# Side-chain preferences at a minibinder interface with a UspA domain

The surface that the binder covers is largely nonpolar. It comprises the edge of the target's last β-strand, the helix and loop leading into that strand, and the nearby amino terminus. The target is a UspA domain-containing protein from Olavius sp. associated proteobacterium Delta 1, and the binder is a 73-residue miniprotein. All structures and binding effects described here are computational predictions, not measurements.

Target sequence: MFNRILVALKFGPASLHALKKALELARVSDADLHIFHAQDYTFQETDENDPEFVEIKKKTEIYYADEIEPLLGSLANVTFKSQPADPALHICKLAHMLPADLIVLGCHQLAEKISMGRLDYVGVTILEKAPCPVMLVPFNDR

Starting design: MKLVDIIIEILKKKKKEFDKDRKEIIKVGEVVVIFFGEFLFFYLPGFILAVNLKNEEQIENFKENIKPFLESQ

The predicted pose of the binder on its target:
């Protein structure tokens, strides 16, 4: 039975599809759901009032309100966090700290070959270093 | 057929064959399991479960959480 599910979220329909699957699993498992969105890591150490960084934070807040929050429904234990980070390294760090017993990622659907041929460096790094198994949720953008 | 039985069959057959450079496809009934390097992929309806067989933390977590979850389905 899962206790803490960690979702690595990018903006886009593939990642939202993966989030929907993770929400279904969290509801049936009565699990905590943690959603992390990595902003461009080059904004680490950037002044919080920097105009470009302020705009990125605003876009993140709008995306959350428009695309993520409506999906959450009445699930009691959901968190959303977004900050500048290397996505693979920070997801693995969070998974160790929670601790997470499952990491959920979206991926693009191609037959049985997509698991290694289409998994980007972020996904491969997470699969190598994470302290828990990874659920890959295929998305067909047709 | 239970996913546990599939895992046991794979482990019996592939115990000494965890080779980083090989990709193998194993079908047990209608369930597709893929070995690719040290990774084991279980193709399930709507998602894929992935485990790094050289990562002891992932294996322990699989035994504690995923295996019982799948057996309860």
């Amino acid at each position: 039975m899962f206790n803490r599910i960690l979702v690595a979220l990018k903006f886009g329909p593939a990642s939202l599809h993966a989030l929907k699957k993770a929400l279904e699993l969290a509801r049936v498992s009565d699990a905590d759901l943690h959603i992390f969105h990595a902003q461009d890591y080059t904004f680490q150490e950037t002044d919080e009032n920097d105009p470009e960084f302020v705009e990125i934070k605003k876009k993140t807040e709008i995306y959350y309100a428009d695309e993520i929050e409506p999906l959450l429904g009445s699930l009691a234990n959901v968190t959303f966090k977004s900050q500048p980070a290397d996505p693979a390294l920070h997801i693995c760090k969070l998974a160790h700290m929670l601790p997470a017993d499952l990491i959920v990622l979206g991926c693009h659907q191609l037959a049985e070959k997509i698991s290694m041929g289409r998994l980007d460096y972020v996904g491969v790094t997470i699969l190598e270093k994470a302290p828990c198994p990874v659920m890959l949720v295929p998305f067909n953008d047709r | 057929m239970k996913l546990v039985d599939i895992i046991i069959e794979i482990l019996k057959k592939k115990k000494k064959e965890f080779d980083k450079d090989r990709k193998e496809i194993i079908k047990v009934g209608e369930v597709v399991v893929i070995f690719f390097g040290e990774f084991l992929f279980f193709y399930l309806p709507g998602f894929i479960l992935a485990v790094n067989l050289k990562n002891e933390e992932q294996i322990e977590n699989f035994k504690e959480n995923i295996k019982p979850f799948l057996e309860s389905q």

The binder's fourth strand pairs with the target's edge strand, joining binder Ile48 to target Leu136 and binder Ala50 to target Val134 through backbone hydrogen bonds. Phenylalanines on the binder's sheet cover target Met116 and Leu127, while its second helix runs from target Pro131 toward Met1. Each step edits the parent, meaning the best design so far, and is judged against it.

## The second helix and its surroundings

The first step, I48T/N61P, leaves predicted affinity essentially unaltered. On the binder's fourth strand, Thr48 keeps the bond to target Leu136, which needs only backbone atoms. In the helix, Asn61 touches target Asp101, Cys132 and Pro133, whereas proline reaches only Cys132. The asparagine's wider contacts therefore appear dispensable, and the starting design remains the parent.

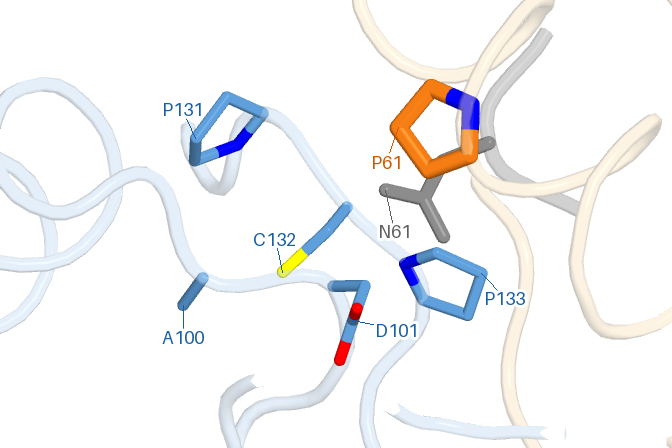
N61P beside target Asp101, Cys132 and Pro133, with the old side chain in gray, the new one in orange and target residues in blue. The close-ups each come from a single predicted structure, whose polar contacts are dashed; the text counts only contacts that most of the models share.

The predicted effect of E57K is that binding gets stronger. Both glutamate and lysine rest against target Pro131, near the start of the binder's helix. Farther along, binder Phe62 gains target Pro133, Pro68 gains Met1, and Asn65 adds a hydrogen bond to the Met1 backbone. Meanwhile, Asn65 leaves target Asp101, and Ile66 leaves Phe2 and Pro133. The helix may sit more favorably, although no new salt bridge explains the benefit of reversing the charge. E57K is carried forward.

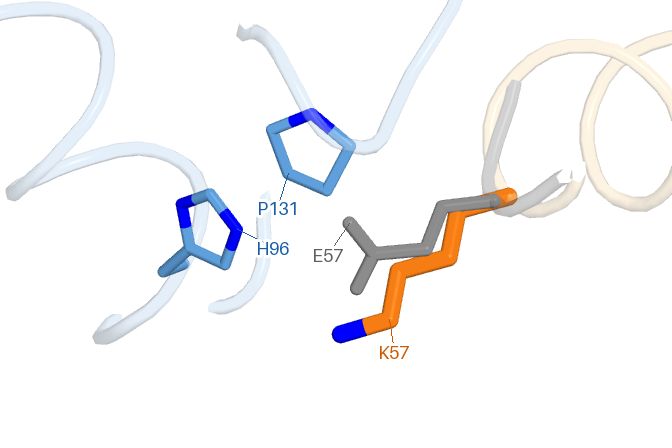
E57K with target His96 and Pro131.

The P68T/S72I variant is expected to bind about as strongly as the parent. Near the helix's end, Thr68 preserves the proline's contact with target Met1 and adds a hydrogen bond to its backbone. Ile72 settles against target Met1 and Val28, which serine only grazes. These additions bring no evident return, perhaps because helix ends tend to be mobile and exposed, and neither edit is kept.

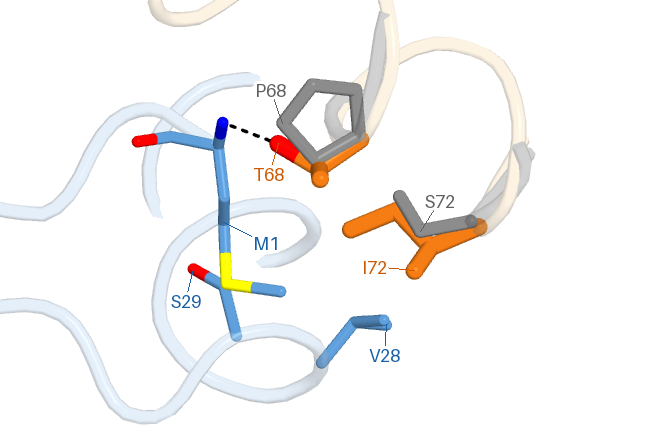
P68T/S72I with target Met1, Val28 and Ser29.

According to the prediction, S72L makes the binder no better or worse at holding the target. Leucine, like isoleucine, turns the serine's marginal contacts with target Met1 and Val28 into nonpolar packing. Taken with the previous step, this suggests that extra hydrophobic bulk here contributes little. Ser72 stays.

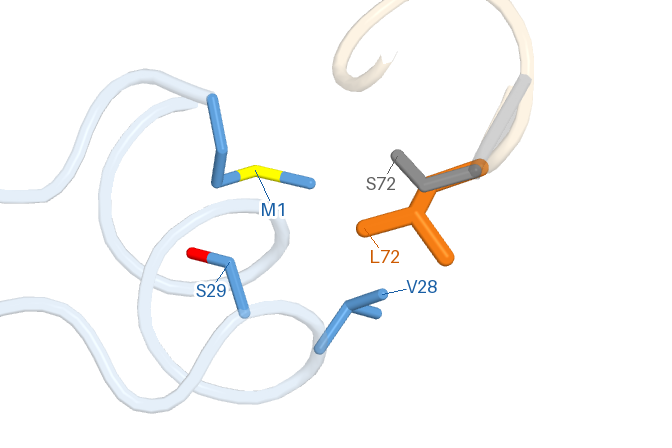
S72L with target Met1, Val28 and Ser29.

The modelled interaction of the N61Y variant is far weaker than the parent's. Tyrosine touches the same target residues as asparagine, namely Asp101, Cys132 and Pro133, but contacts change elsewhere. Binder Phe41 and Ala50 lose target Leu127, and Phe41 also loses Leu136. New contacts from binder Phe47, Gln58 and Ile66 do not compensate. The ring is plausibly too large for this site and disturbs the seating of the sheet, so the edit is discarded.

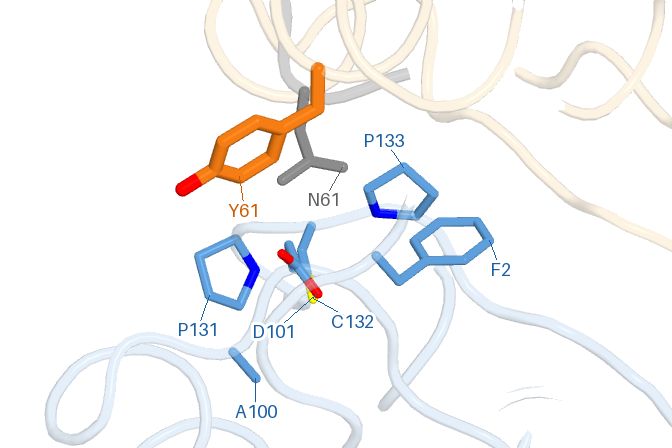
N61Y with target Asp101, Cys132 and Pro133.

## The sheet and the adjoining helix face

In the model, I34P seems to hurt binding severely. Ile34, in the binder's second strand, lies against target Ile114, while proline finds no lasting partner. Binder Phe41 shifts toward Ile114 and away from Met116 and Leu136, and Asn65 loses a hydrogen bond to target Met1. Proline lacks an amide hydrogen and restricts the backbone, so a distorted strand is a reasonable explanation. The parent is retained.

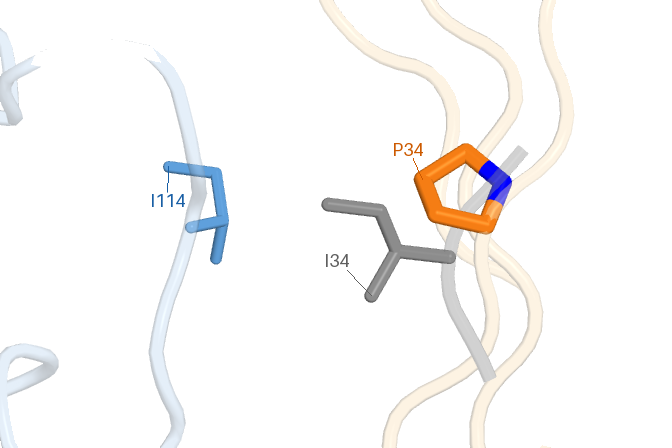
I34P with target Ile114.

Predicted affinity for G46I is badly compromised. Gly46 lies in the loop before the binder's pairing strand and only brushes target Val137 and Pro138. With isoleucine there, no reliable placement of the binder emerges, leaving no contacts to compare. The turn may need a backbone conformation that glycine adopts easily and a β-branched residue does not. Gly46 stays.

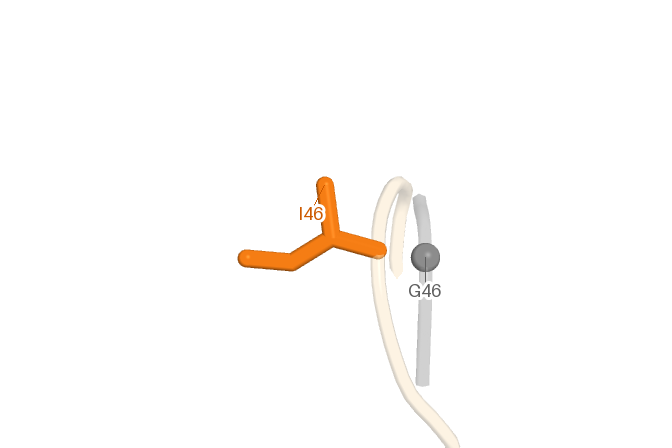
G46I, with no target residue near enough to be drawn.

The computed effect of I34E/N61V is stronger binding. Binder position 34 exchanges the isoleucine's contact with target Ile114 for a glutamate contact with Ser115, a polar neighbor. Val61 covers target Asp101, Cys132 and Pro133 as asparagine does, and its compact, nonpolar side chain may fit where tyrosine seems too bulky. Neither edit is tested alone, so the credit cannot be divided. The result does suggest that losing Ile114 is not the main problem with I34P. Both edits enter the parent.

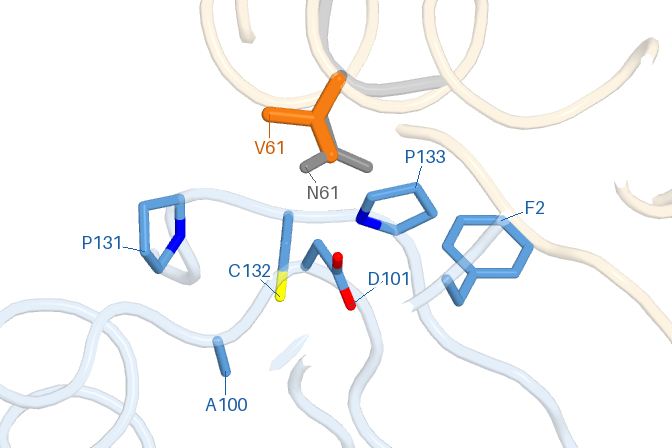
N61V with target Asp101, Cys132 and Pro133.

## The pairing strand and the target's preceding loop

The Q58D/S72N variant is predicted to bind much less strongly. Binder Gln58 hydrogen-bonds to the backbone of target Leu127 and Ala130. Aspartate is shorter and cannot donate to backbone carbonyls, and it merely touches Cys132 and Pro133. Asn72 gives up the contact that Ser72 makes with target Met1 in this parent, while binder Phe41 and Ala50 also lose packing. Since position 72 tolerates other replacements, Q58D is the likelier cause, though it is not isolated. The pair is dropped.

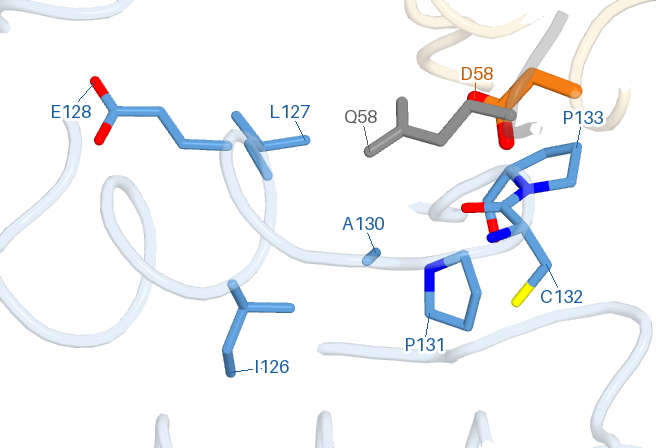
Q58D with target Leu127, Ala130, Cys132 and Pro133.

According to the prediction, I48L/N65I makes the binder far worse at holding the target. Leu48 preserves the backbone bond and packing with target Leu136 but trades Pro138 for Ile114. Ile65 touches target Phe2 and Pro133, yet the hydrogen bonds of Asn65 to Met1 disappear. Binder Asn52 and Asn55 also lose bonds to the backbone of target Leu127 and Glu128, respectively. The loss of polar anchoring may explain the decline, but either edit could be responsible, and neither is kept.

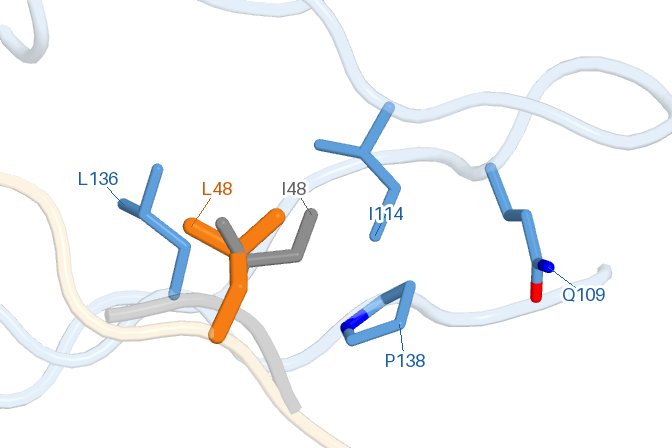
I48L with target Ile114, Leu136 and Pro138.

The interaction made by L49T/V51A loses much of the parent's computed strength. In the binder's pairing strand, Leu49 lies on target Met135 and Val51 on Pro133. Their smaller replacements hardly reach the target, and binder Phe47, Pro68 and Ser72 lose contacts as well. Strand pairing here apparently needs the support of nonpolar side chains large enough to fill the space beside it. The parent is unchanged.

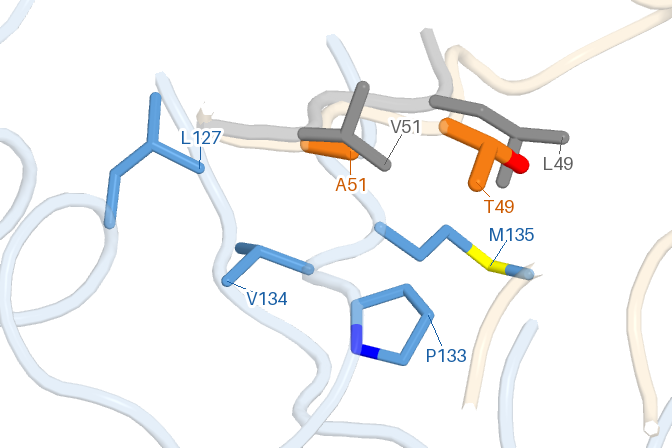
L49T/V51A with target Pro133, Val134 and Met135.

V51E/F62K appears, in the model, to be very damaging to binding. Binder Val51 and Phe62 both contact target Pro133, from the strand and helix respectively. With both charged, the complex cannot be modelled with confidence. The cost of removing water from charged groups beside a proline ring is a plausible reason, as is disruption of the binder's own fold. Both edits are rejected.

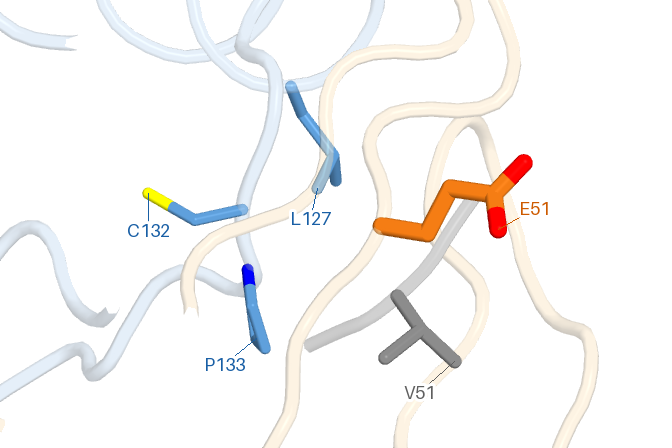
V51E overlaid on the parent's pose, with target Leu127, Cys132 and Pro133.

Predicted affinity falls sharply for F39R/Q58E. Phe39, in the binder's third strand, covers target Val124, Leu127 and Glu128. Arginine keeps only Leu127 of these, while hydrogen-bonding to the backbone of Leu127, Ala130 and Cys132. Glu58 matches glutamine in length but lacks its amide donor, and its backbone bonds are lost. The binder shifts, and its Ala50 and Asn52 release target Leu127. The arginine's bonds apparently cannot make up for these combined losses, and the variant is set aside.

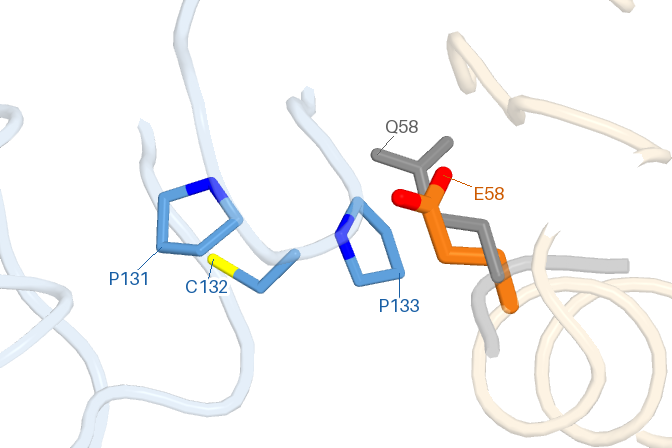
Q58E with target Pro131, Cys132 and Pro133, with the parent overlaid on the variant's pose.

The expected effect of Q58I/F69N is that binding gets much weaker. No dependable arrangement of the complex is found. Isoleucine cannot reproduce the side-chain hydrogen bonds of binder Gln58, and asparagine is a small, polar substitute for Phe69, which spans target Phe2, Leu25 and Met135. Either loss could be enough to unsettle the helix, so both original residues stay.

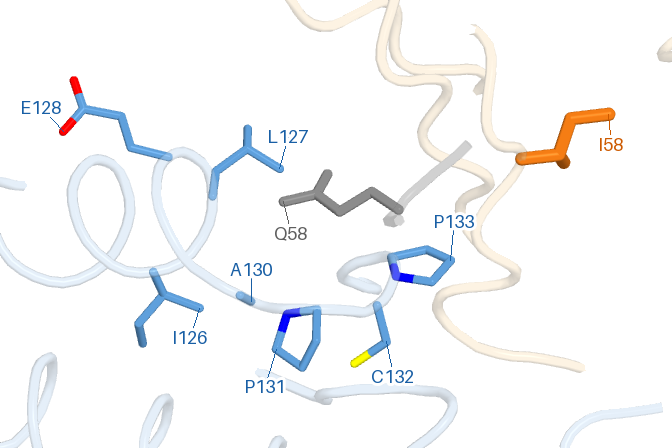
Q58I overlaid on the parent's pose, with target Leu127, Ala130 and Cys132.

## The flanks of the sheet interface

The F47L variant is predicted to bind about as strongly as the parent. At the start of the binder's pairing strand, Phe47 touches target Lys21 and Met135. Leucine keeps only Met135, while binder Ile48 picks up target Ile114. The aromatic ring seems unnecessary, but with no gain the edit is not adopted.

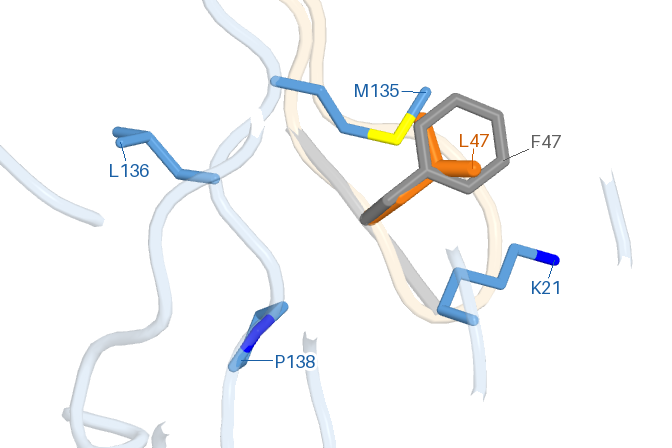
F47L with target Lys21 and Met135.

In the prediction, F47I leaves the binder's hold on the target much the same. Isoleucine preserves the phenylalanine's contacts with both target Lys21 and Met135. The position thus appears to accept nonpolar side chains of varied shape, with Met135 as their common partner. The parent keeps Phe47.

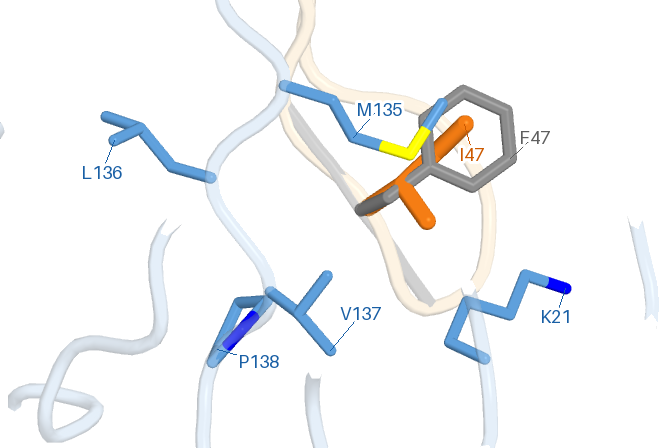
F47I with target Lys21 and Met135.

The modelled interaction of E34L/L49N weakens greatly relative to the parent. The variant has no trustworthy bound position. It removes the glutamate that touches target Ser115 and places a polar amide where binder Leu49 covers target Met135. Earlier parents accommodate a nonpolar isoleucine at position 34, so L49N is the stronger suspect, although the pair does not establish this. Neither edit is retained.

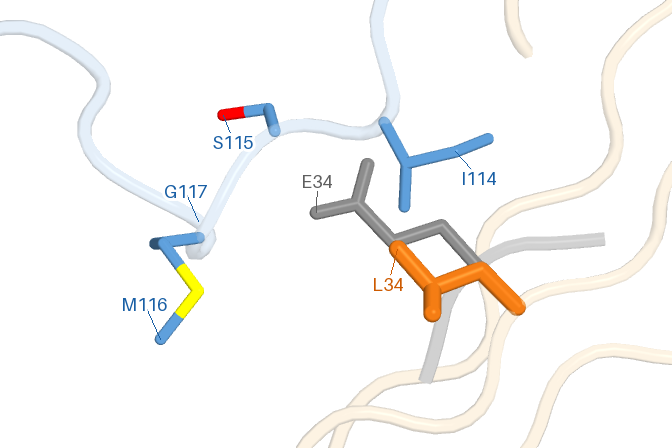
E34L with target Ile114, Ser115 and Met116.

## The interface as a whole

The best design carries I34E/E57K/N61V. It is predicted to bind far better than the starting design, and its interface is modelled with confidence.

Final design: MKLVDIIIEILKKKKKEFDKDRKEIIKVGEVVVEFFGEFLFFYLPGFILAVNLKNEKQIEVFKENIKPFLESQ

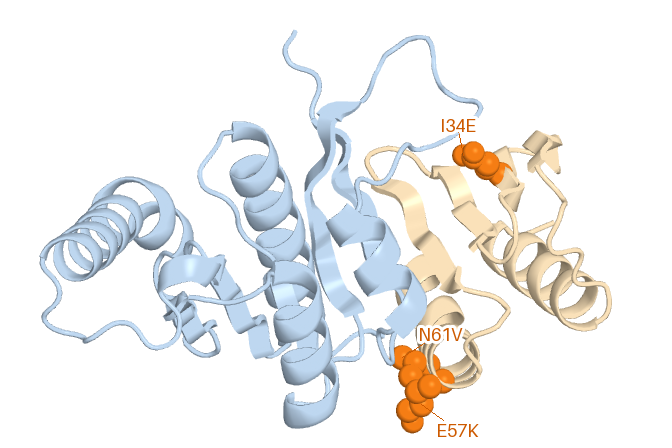
The final complex, with the target in pale blue, the binder in pale orange and the side chains that differ from the start as orange spheres.

The predictions favor a binder that pairs its backbone with target Val134 and Leu136 and surrounds that pairing with nonpolar side chains. Binder Leu49 and Phe69 cover target Met135, Val51 and Phe62 cover Pro133, and Phe39 and Phe41 cover Leu127. The favored polar contacts engage the target's backbone, with binder Asn52, Asn55 and Gln58 bonding between Leu127 and Ala130, and Asn65 bonding to Met1. Much of this evidence comes from paired edits or retained contacts, so individual contributions remain uncertain.

Elsewhere on the binder, the predictions favor lysine at 57, glycine at 46, and compact valine at 61 together with glutamate at 34. Position 47 accepts several nonpolar residues, and added bulk at 72 brings no computed benefit. They argue against tyrosine at 61, proline at 34 and isoleucine at 46, and, less directly, against small or polar residues over target Pro133 and Met135 or the loss of the amides at binder positions 58 and 65.